Engineer: A proline sits at the head of a helix in our target, the omega subunit of DNA-directed RNA polymerase from a Planctomycetota bacterium. The binder is an 86-residue minibinder.

The target sequence is MYHHAEKMELTLPQRLQRYVGGSFERTVLLQKRIRQLVRGDSPLFDAELEHIDNPIEIALVELERDLVELVEEEVEEKPTLD

The starting design is SITLKELIERTARKYGISEETAENAVLYGNFYAIANGLELIEDENGEAVLSEEDEELIIESIGEDDEDADAIIKAAIKGAVIALQQ

Here is the predicted structure of the unmutated complex.
């Protein structure tokens, strides 16, 4: 039972807003991670064990748990045109 | 070109909902469109919109009978459209 027992559990939109909190950097990070997962990237935690199959929720959980390396990981893994 | 922050502020004012509620909805629609690869179509006026089918998918994913449900749905659709215009 949550500390707000009278209210519903937090919805995915509410969880997204709480993480982003007006931060456009976090919005961009979340957008990028969602695209990576949709393109076939593997979750950074055992999403099957936790019964999470929604890429939005997977990305959010990864970022909430600080599993995703920020800009440096993206740059290192995606070669630019040169 | 409108930013997500501007869209959120205008949406909250337009539909008479809190900025927090509008942000929840706009961000969700934005992320939903990206996650599901939605595409814009052209309406009879040449404007870029979501198809009725894709709007219904967003509506079902929200799945709420909240008093603000109509405003939340409209805000989410706007968030989805802006994601697909980038």
């Amino acid at each position: 039972m949550y500390h707000h027992a009278e209210k519903m559990e937090l919805t995915l939109p509410q969880r997204l807003q709480r993480y982003v909190g007006g931060s456009f950097e976090r919005t961009v990070l979340l957008q990028k991670r969602i695209r990576q997962l949709v393109r076939g990237d593997s979750p950074l935690f055992d999403a099957e064990l936790e019964h999470i199959d929604n890429p939005i929720e997977i990305a959010l959980v990864e970022l909430e748990r600080d599993l995703v390396e920020l800009v440096e990981e993206e740059v290192e893994e995606k070669p630019t045109l040169d | 070109s409108i930013t997500l922050k501007e869209l959120i502020e205008r949406t909250a004012r337009k539909y008479g909902i809190s900025e927090e509620t509008a942000e929840n909805a706009v961000l969700y629609g934005n992320f939903y469109a990206i996650a599901n690869g939605l595409e814009l179509i052209e309406d009879e006026n040449g404007e870029a919109v979501l198809s009725e089918e894709d709007e219904e998918l967003i509506i079902e994913s929200i799945g709420e009978d909240d008093e603000d449900a109509d405003a939340i749905i409209k805000a989410a659709i706007k968030g989805a459209v802006i994601a697909l215009q980038q």

What surrounds that proline?

Analyst: Target P13 belongs to a largely helical site that mixes hydrophobic residues, such as L16, I34 and I56, with polar ones, such as Q17 and Q31. All structures and outcomes here are computed predictions, with no assay behind them. The starting design cannot be placed on the target with confidence.

Engineer: It serves as our incumbent, the best design so far. What does the binder substitution E64I do in the first trial?

Analyst: E64 is a loop residue with no contacts we can assign. Predicted binding is reduced. The placement stays uncertain, so contacts offer no explanation.

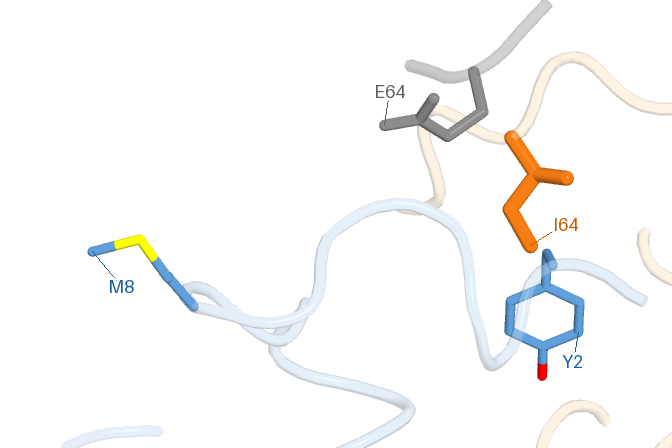
Binder substitution E64I near target Y2 and M8, with the old side chain in gray, the new one in orange and target residues in blue. Dashes in these pictures mark polar contacts in a single prediction; the description keeps to bonds found in a majority of the models.

Engineer: And D68N, another loop substitution?

Analyst: The partners of D68 are likewise unknown. The predicted effect is negative. Asparagine removes a charge while keeping the shape, but without a reliable complex the cause is unclear.

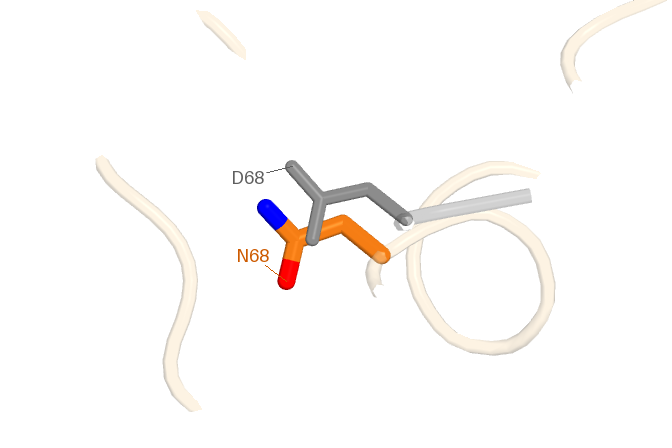
D68N, with no target residue close enough to draw.

Engineer: What about I34E, in the binder's second helix?

Analyst: Binder I34 has no dependable contacts at this stage. The substitution is predicted to destabilize the complex, and the binder remains unplaced. Perhaps this position needs a hydrophobic side chain.

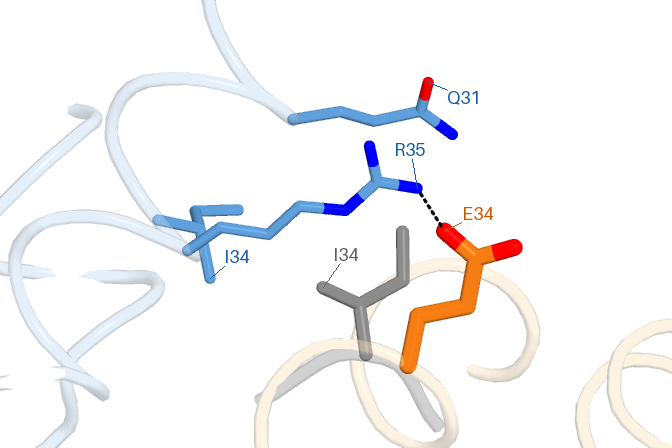
Binder I34E beside target Q31, I34 and R35.

Engineer: How does G37E fare, in the loop after that helix?

Analyst: G37 has no side chain and no known partner. Predicted binding is improved, and this becomes the incumbent. The binder now takes a defined position, with E37 resting against target V38. The carbon stem of glutamate may supply a contact that glycine cannot, or the loop may benefit from being less flexible.

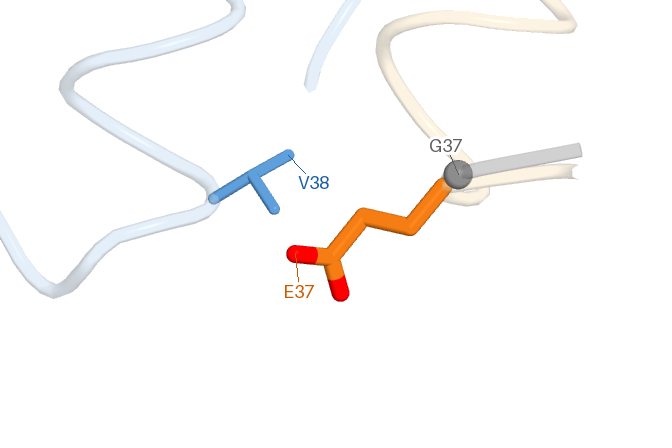
G37E beside target V38.

Engineer: With E37 carried forward, what does E20L do?

Analyst: Binder E20, in helix 2, only grazes target Q17. Predicted binding is essentially unchanged, so the incumbent stays. L20 sits more fully against Q17, binder L27 also reaches Q17, and binder F31 reaches target V20. Extra contact evidently need not bring a predicted gain.

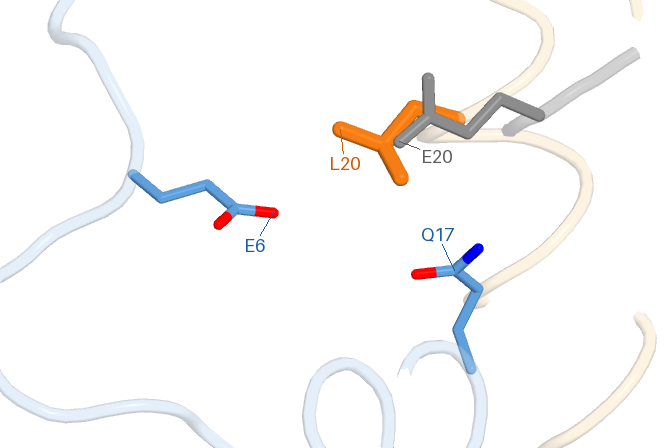
E20L near target E6 and Q17.

Engineer: Suppose E20M comes together with F31H?

Analyst: E20 has its light contact with Q17, while F31 lies among target L16, T27, L30, Q31, I34 and I56. Predicted binding is sharply reduced, and the binder loses its defined position. I suspect the smaller, more polar histidine suits that mostly hydrophobic pocket poorly, but the pair does not separate the two substitutions.

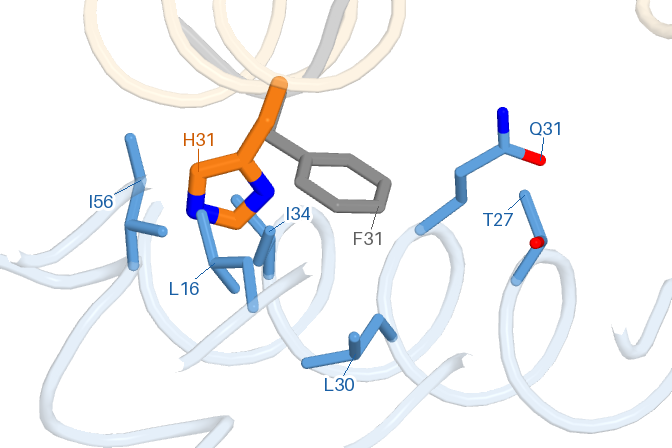
F31H laid onto the earlier design's pose, among target L16, T27, L30, Q31, I34 and I56.

Engineer: What happens with Y28R and A35V?

Analyst: Both are in helix 2, where Y28 leans on target P13 and A35 on target I56. The predicted effect is strongly negative, and no reliable arrangement remains. Arginine replaces a ring against the proline with a charged chain, and branched valine may crowd the spot alanine occupies. Either could be responsible.

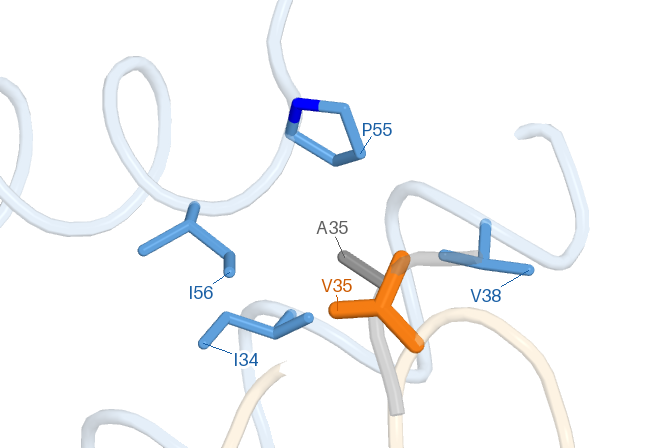
A35V near target I34, V38, P55 and I56.

Engineer: Does G63E make a difference?

Analyst: G63 is in a binder loop and makes no consistent contact with the target. The predicted effect is neutral, and the incumbent stands. E63 finds no partner either. Elsewhere, binder E23 loses a hydrogen bond to the backbone of target G22, apparently at little cost.

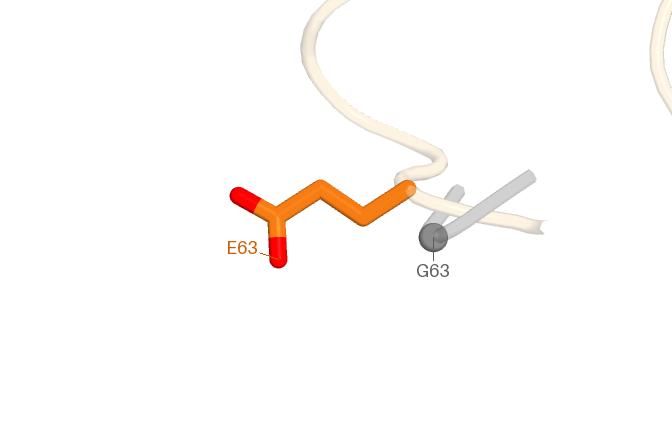
G63E, with no target residue within drawing range.

Engineer: How about L4F with E20K?

Analyst: Binder L4, in helix 1, brushes target T27 and Q31, and E20 brushes Q17. Together the substitutions are predicted to destabilize the complex, whose geometry becomes uncertain. One adds bulk at the edge of the interface and the other reverses a charge, and I cannot tell which matters.

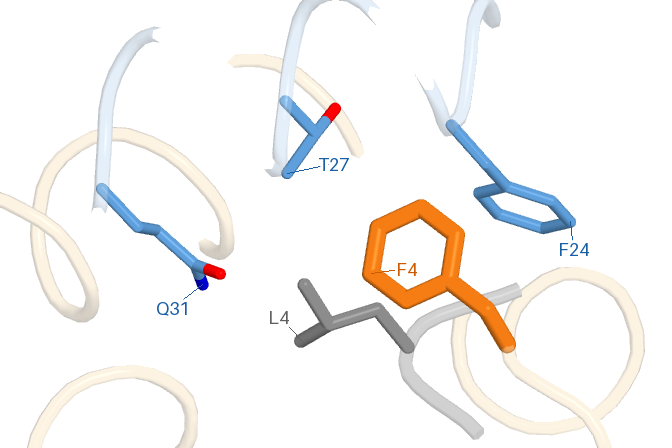
L4F near target F24, T27 and Q31.

Engineer: What does F31M do by itself?

Analyst: F31 occupies the pocket running from target L16 across T27, L30, Q31 and I34 to I56. Predicted binding is greatly reduced, with no trustworthy placement left. Methionine is hydrophobic too, so greasiness alone seems insufficient. Both this and the histidine trial fit a need for a broad, rigid, nonpolar ring.

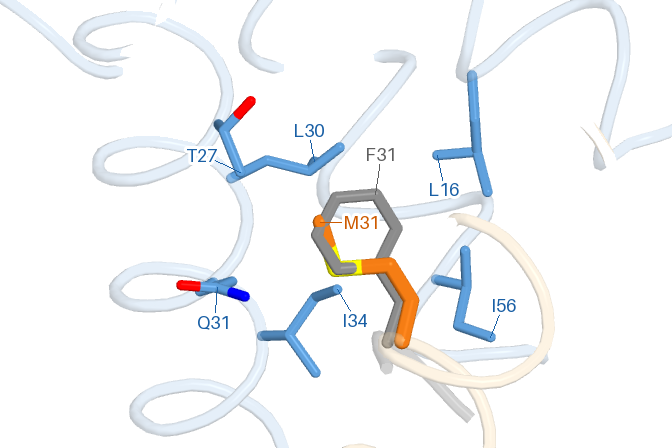
F31M among target L16, T27, L30, Q31, I34 and I56.

Engineer: And T21E combined with E64I?

Analyst: Neither T21, in helix 2, nor E64 regularly touches the target. The predicted effect is positive, and both enter the incumbent. The new residues also make no lasting contact, so the interface does not explain the gain. E64I alone is unfavorable in the starting design, but the background differs here, so we cannot simply credit T21E.

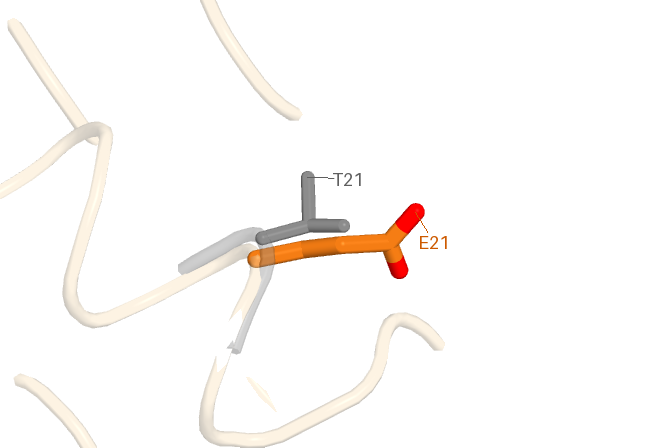
T21E, with no target residue near enough to show.

Engineer: From that design, what do K5R and Y28W give?

Analyst: K5, in helix 1, has no regular partner, and Y28 rests on target P13. The pair is predicted to stabilize the complex, and both are kept. R5 just reaches target G22, while W28 retains P13 and adds L12, L16 and I56. The larger indole plausibly covers more of this hydrophobic patch, though its share of the gain is not isolated.

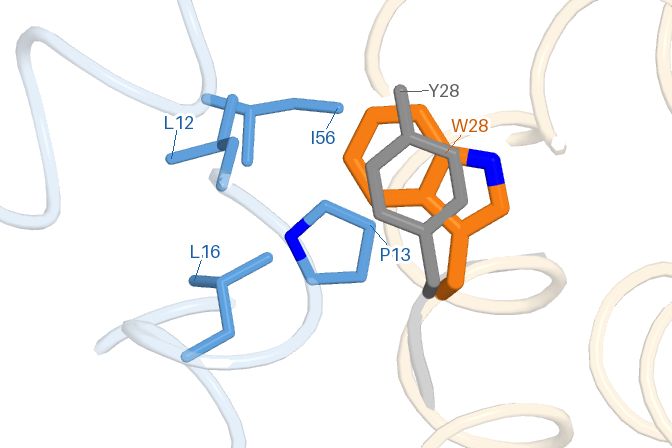
Y28W against target L12, P13, L16 and I56.

Engineer: What about the nearby Y32R?

Analyst: Binder Y32 makes only glancing contact with target I56. The substitution is predicted to destabilize the complex severely. R32 still skims I56, but the binder shifts and E37 comes away from target V38. The tyrosine may help hold the helix in position, or a positive charge may be unwelcome beside this hydrophobic surface.

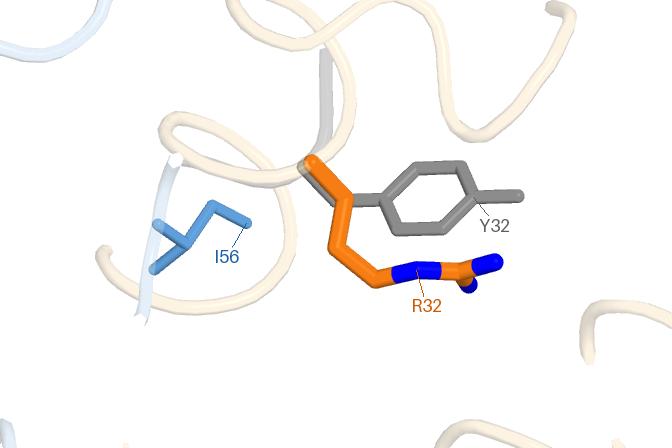
Y32R beside target I56.

Engineer: How do E20W and A35K do as a pair?

Analyst: E20 sits at the fringe of target Q17, and A35 lies against target I56. Predicted binding is heavily reduced, and the binder can no longer be placed reliably. Both trials that enlarge A35 fare badly, which suggests tight space there, although each includes a second substitution.

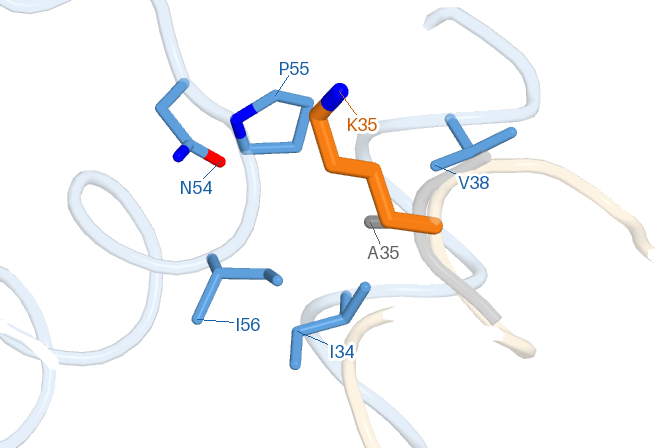
A35K near target I34, V38, N54, P55 and I56.

Engineer: What does N24E do?

Analyst: Binder N24, in helix 2, contacts target P13 and Q17. Predicted binding is greatly improved, making this the incumbent. E24 keeps both partners and adds Q14, and binder E20 settles against Q17. The longer side chain probably spans this surface better. Its negative charge may also suit the start of a target helix, where backbone amides are exposed, though no hydrogen bond from E24 appears.

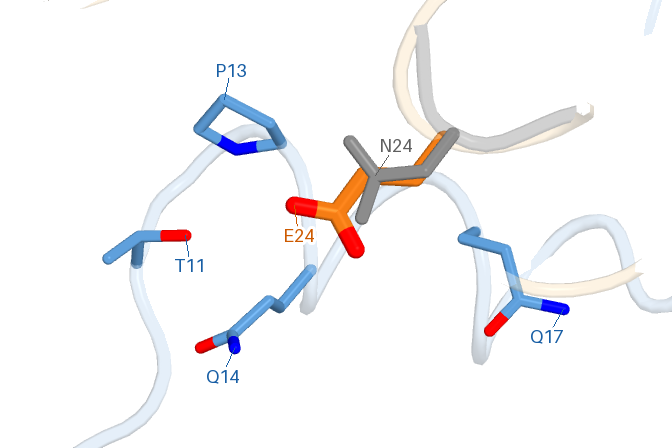
N24E near target T11, P13, Q14 and Q17.

Engineer: With E24 in place, how does E23I fare?

Analyst: Binder E23 lies along target Q17 and hydrogen-bonds to both Q17 and the backbone of G22. The predicted effect is negative, and large. I23 still touches Q17 but forms neither bond, and E20 loses its hold on Q17. The target's polar groups likely need an acceptor here, which a hydrocarbon side chain cannot provide.

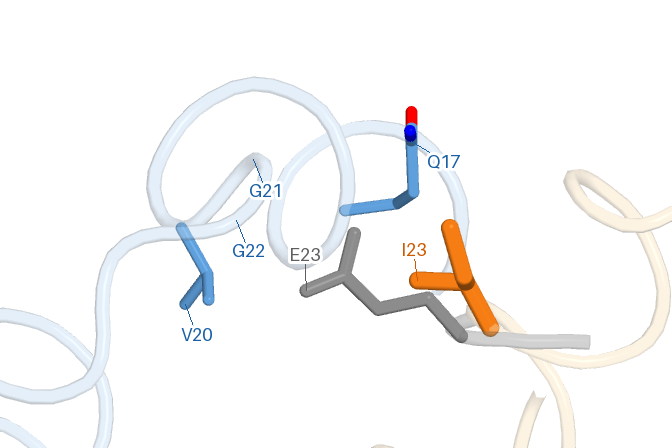
E23I near target Q17, V20, G21 and G22.

Engineer: And I34V, which removes a single carbon?

Analyst: Binder I34 nestles against target Q31, I34 and R35. Predicted binding is reduced. Valine keeps the latter two but loses Q31, while binder E20 loses Q17 and E24 loses P13. Binder L27 gains Q17 and E37 forms a salt bridge with target R39, without making up the difference. Taken with I34E, this suggests a need for both the reach and the nonpolar character of isoleucine.

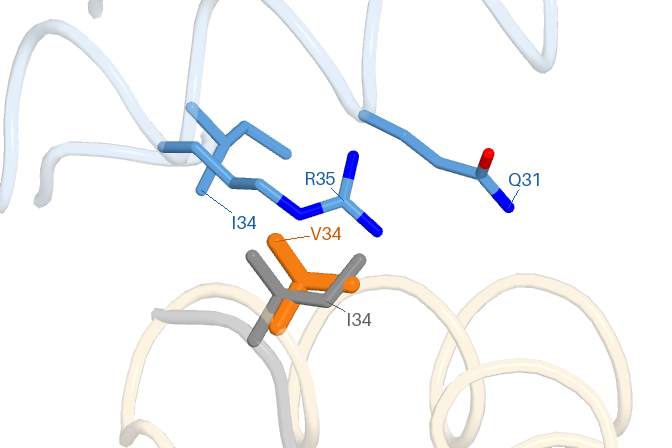
Binder I34V beside target Q31, I34 and R35.

Engineer: What comes of E23L with E24N?

Analyst: E23 bonds to target Q17 and G22, and E24 spans P13, Q14 and Q17. The pair is predicted to destabilize the complex markedly. L23 only skirts target G21, N24 retains just Q17, and E20 slips off Q17. Both probably contribute, since one removes the same hydrogen bonds as E23I and the other undoes a favorable substitution.

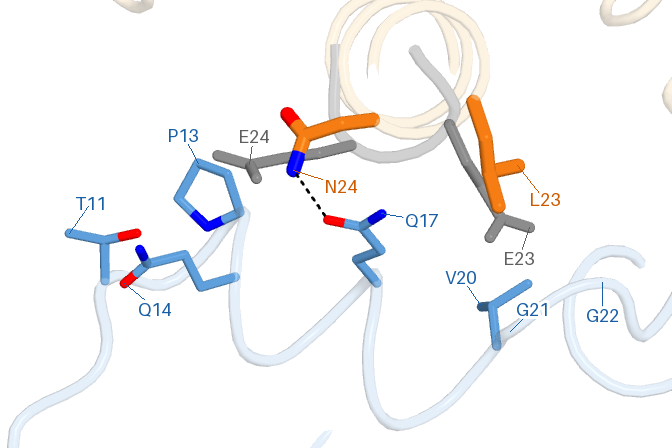
E24N and E23L near target T11, P13, Q14, Q17, V20, G21 and G22.

Engineer: What does E24W give?

Analyst: E24 starts out against target P13, Q14 and Q17. The predicted effect is negative. Tryptophan keeps P13 and Q17 but misses Q14, as asparagine does. Size alone therefore seems not to help, and the flexible reach or the charge of glutamate may be what counts.

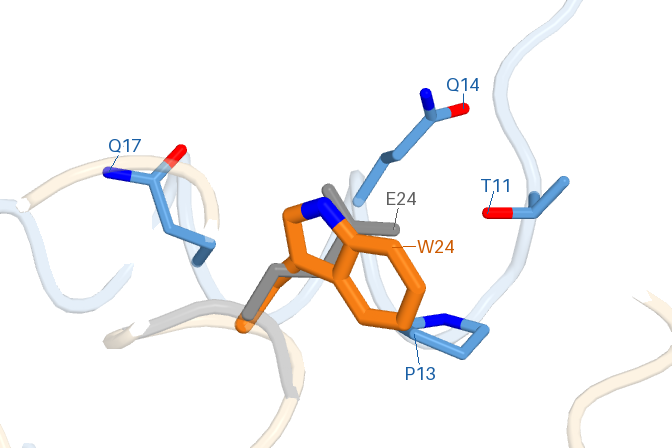
E24W near target T11, P13, Q14 and Q17.

Engineer: Which design is best overall?

Analyst: The incumbent from the N24E trial, which carries K5R, T21E, N24E, Y28W, G37E and E64I. Its predicted binding is greatly improved over the start, and its interface is modelled with confidence.

Its sequence is SITLRELIERTARKYGISEEEAEEAVLWGNFYAIANELELIEDENGEAVLSEEDEELIIESIGIDDEDADAIIKAAIKGAVIALQQ

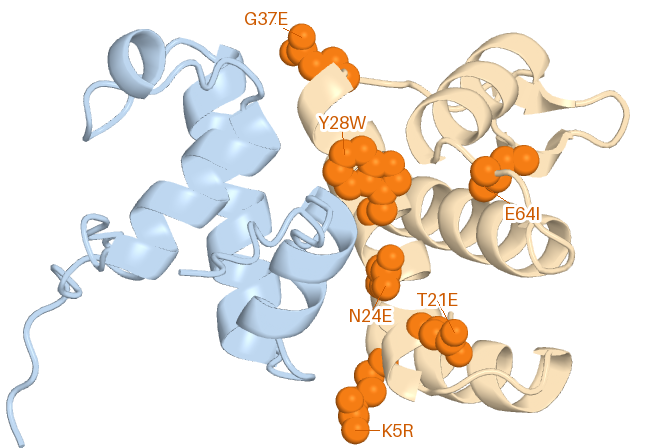
The whole final complex, with the target in pale blue, the binder in pale orange and side chains that differ from the start as orange spheres.

Engineer: So what does this target want from a binder?

Analyst: The predictions favor one helix, the binder's second, presenting a hydrophobic face with glutamates at either end. At its center, F31 fills the pocket around target L16, L30, I34 and I56, and W28 covers P13 and its hydrophobic neighbors. Binder L27 meets target V20, and binder N30 hydrogen-bonds to target Q31. Further along, the predictions favor isoleucine at binder position 34, keeping Y32, and probably a small residue at 35 against target I56.

At one end, binder E23 supplies hydrogen bonds to target Q17 and G22, and E24 spans P13, Q14 and Q17. Position 20 looks more permissive, since leucine is tolerated in an earlier design. At the other end, E37 meets target V38.

The predictions argue against giving up the phenyl ring at binder position 31, shortening or charging 34, placing arginine at 32, making 23 hydrophobic, or trading E24 for asparagine or tryptophan. Bulk at 35 and arginine at 28 are also suspect, though that evidence comes only from paired substitutions.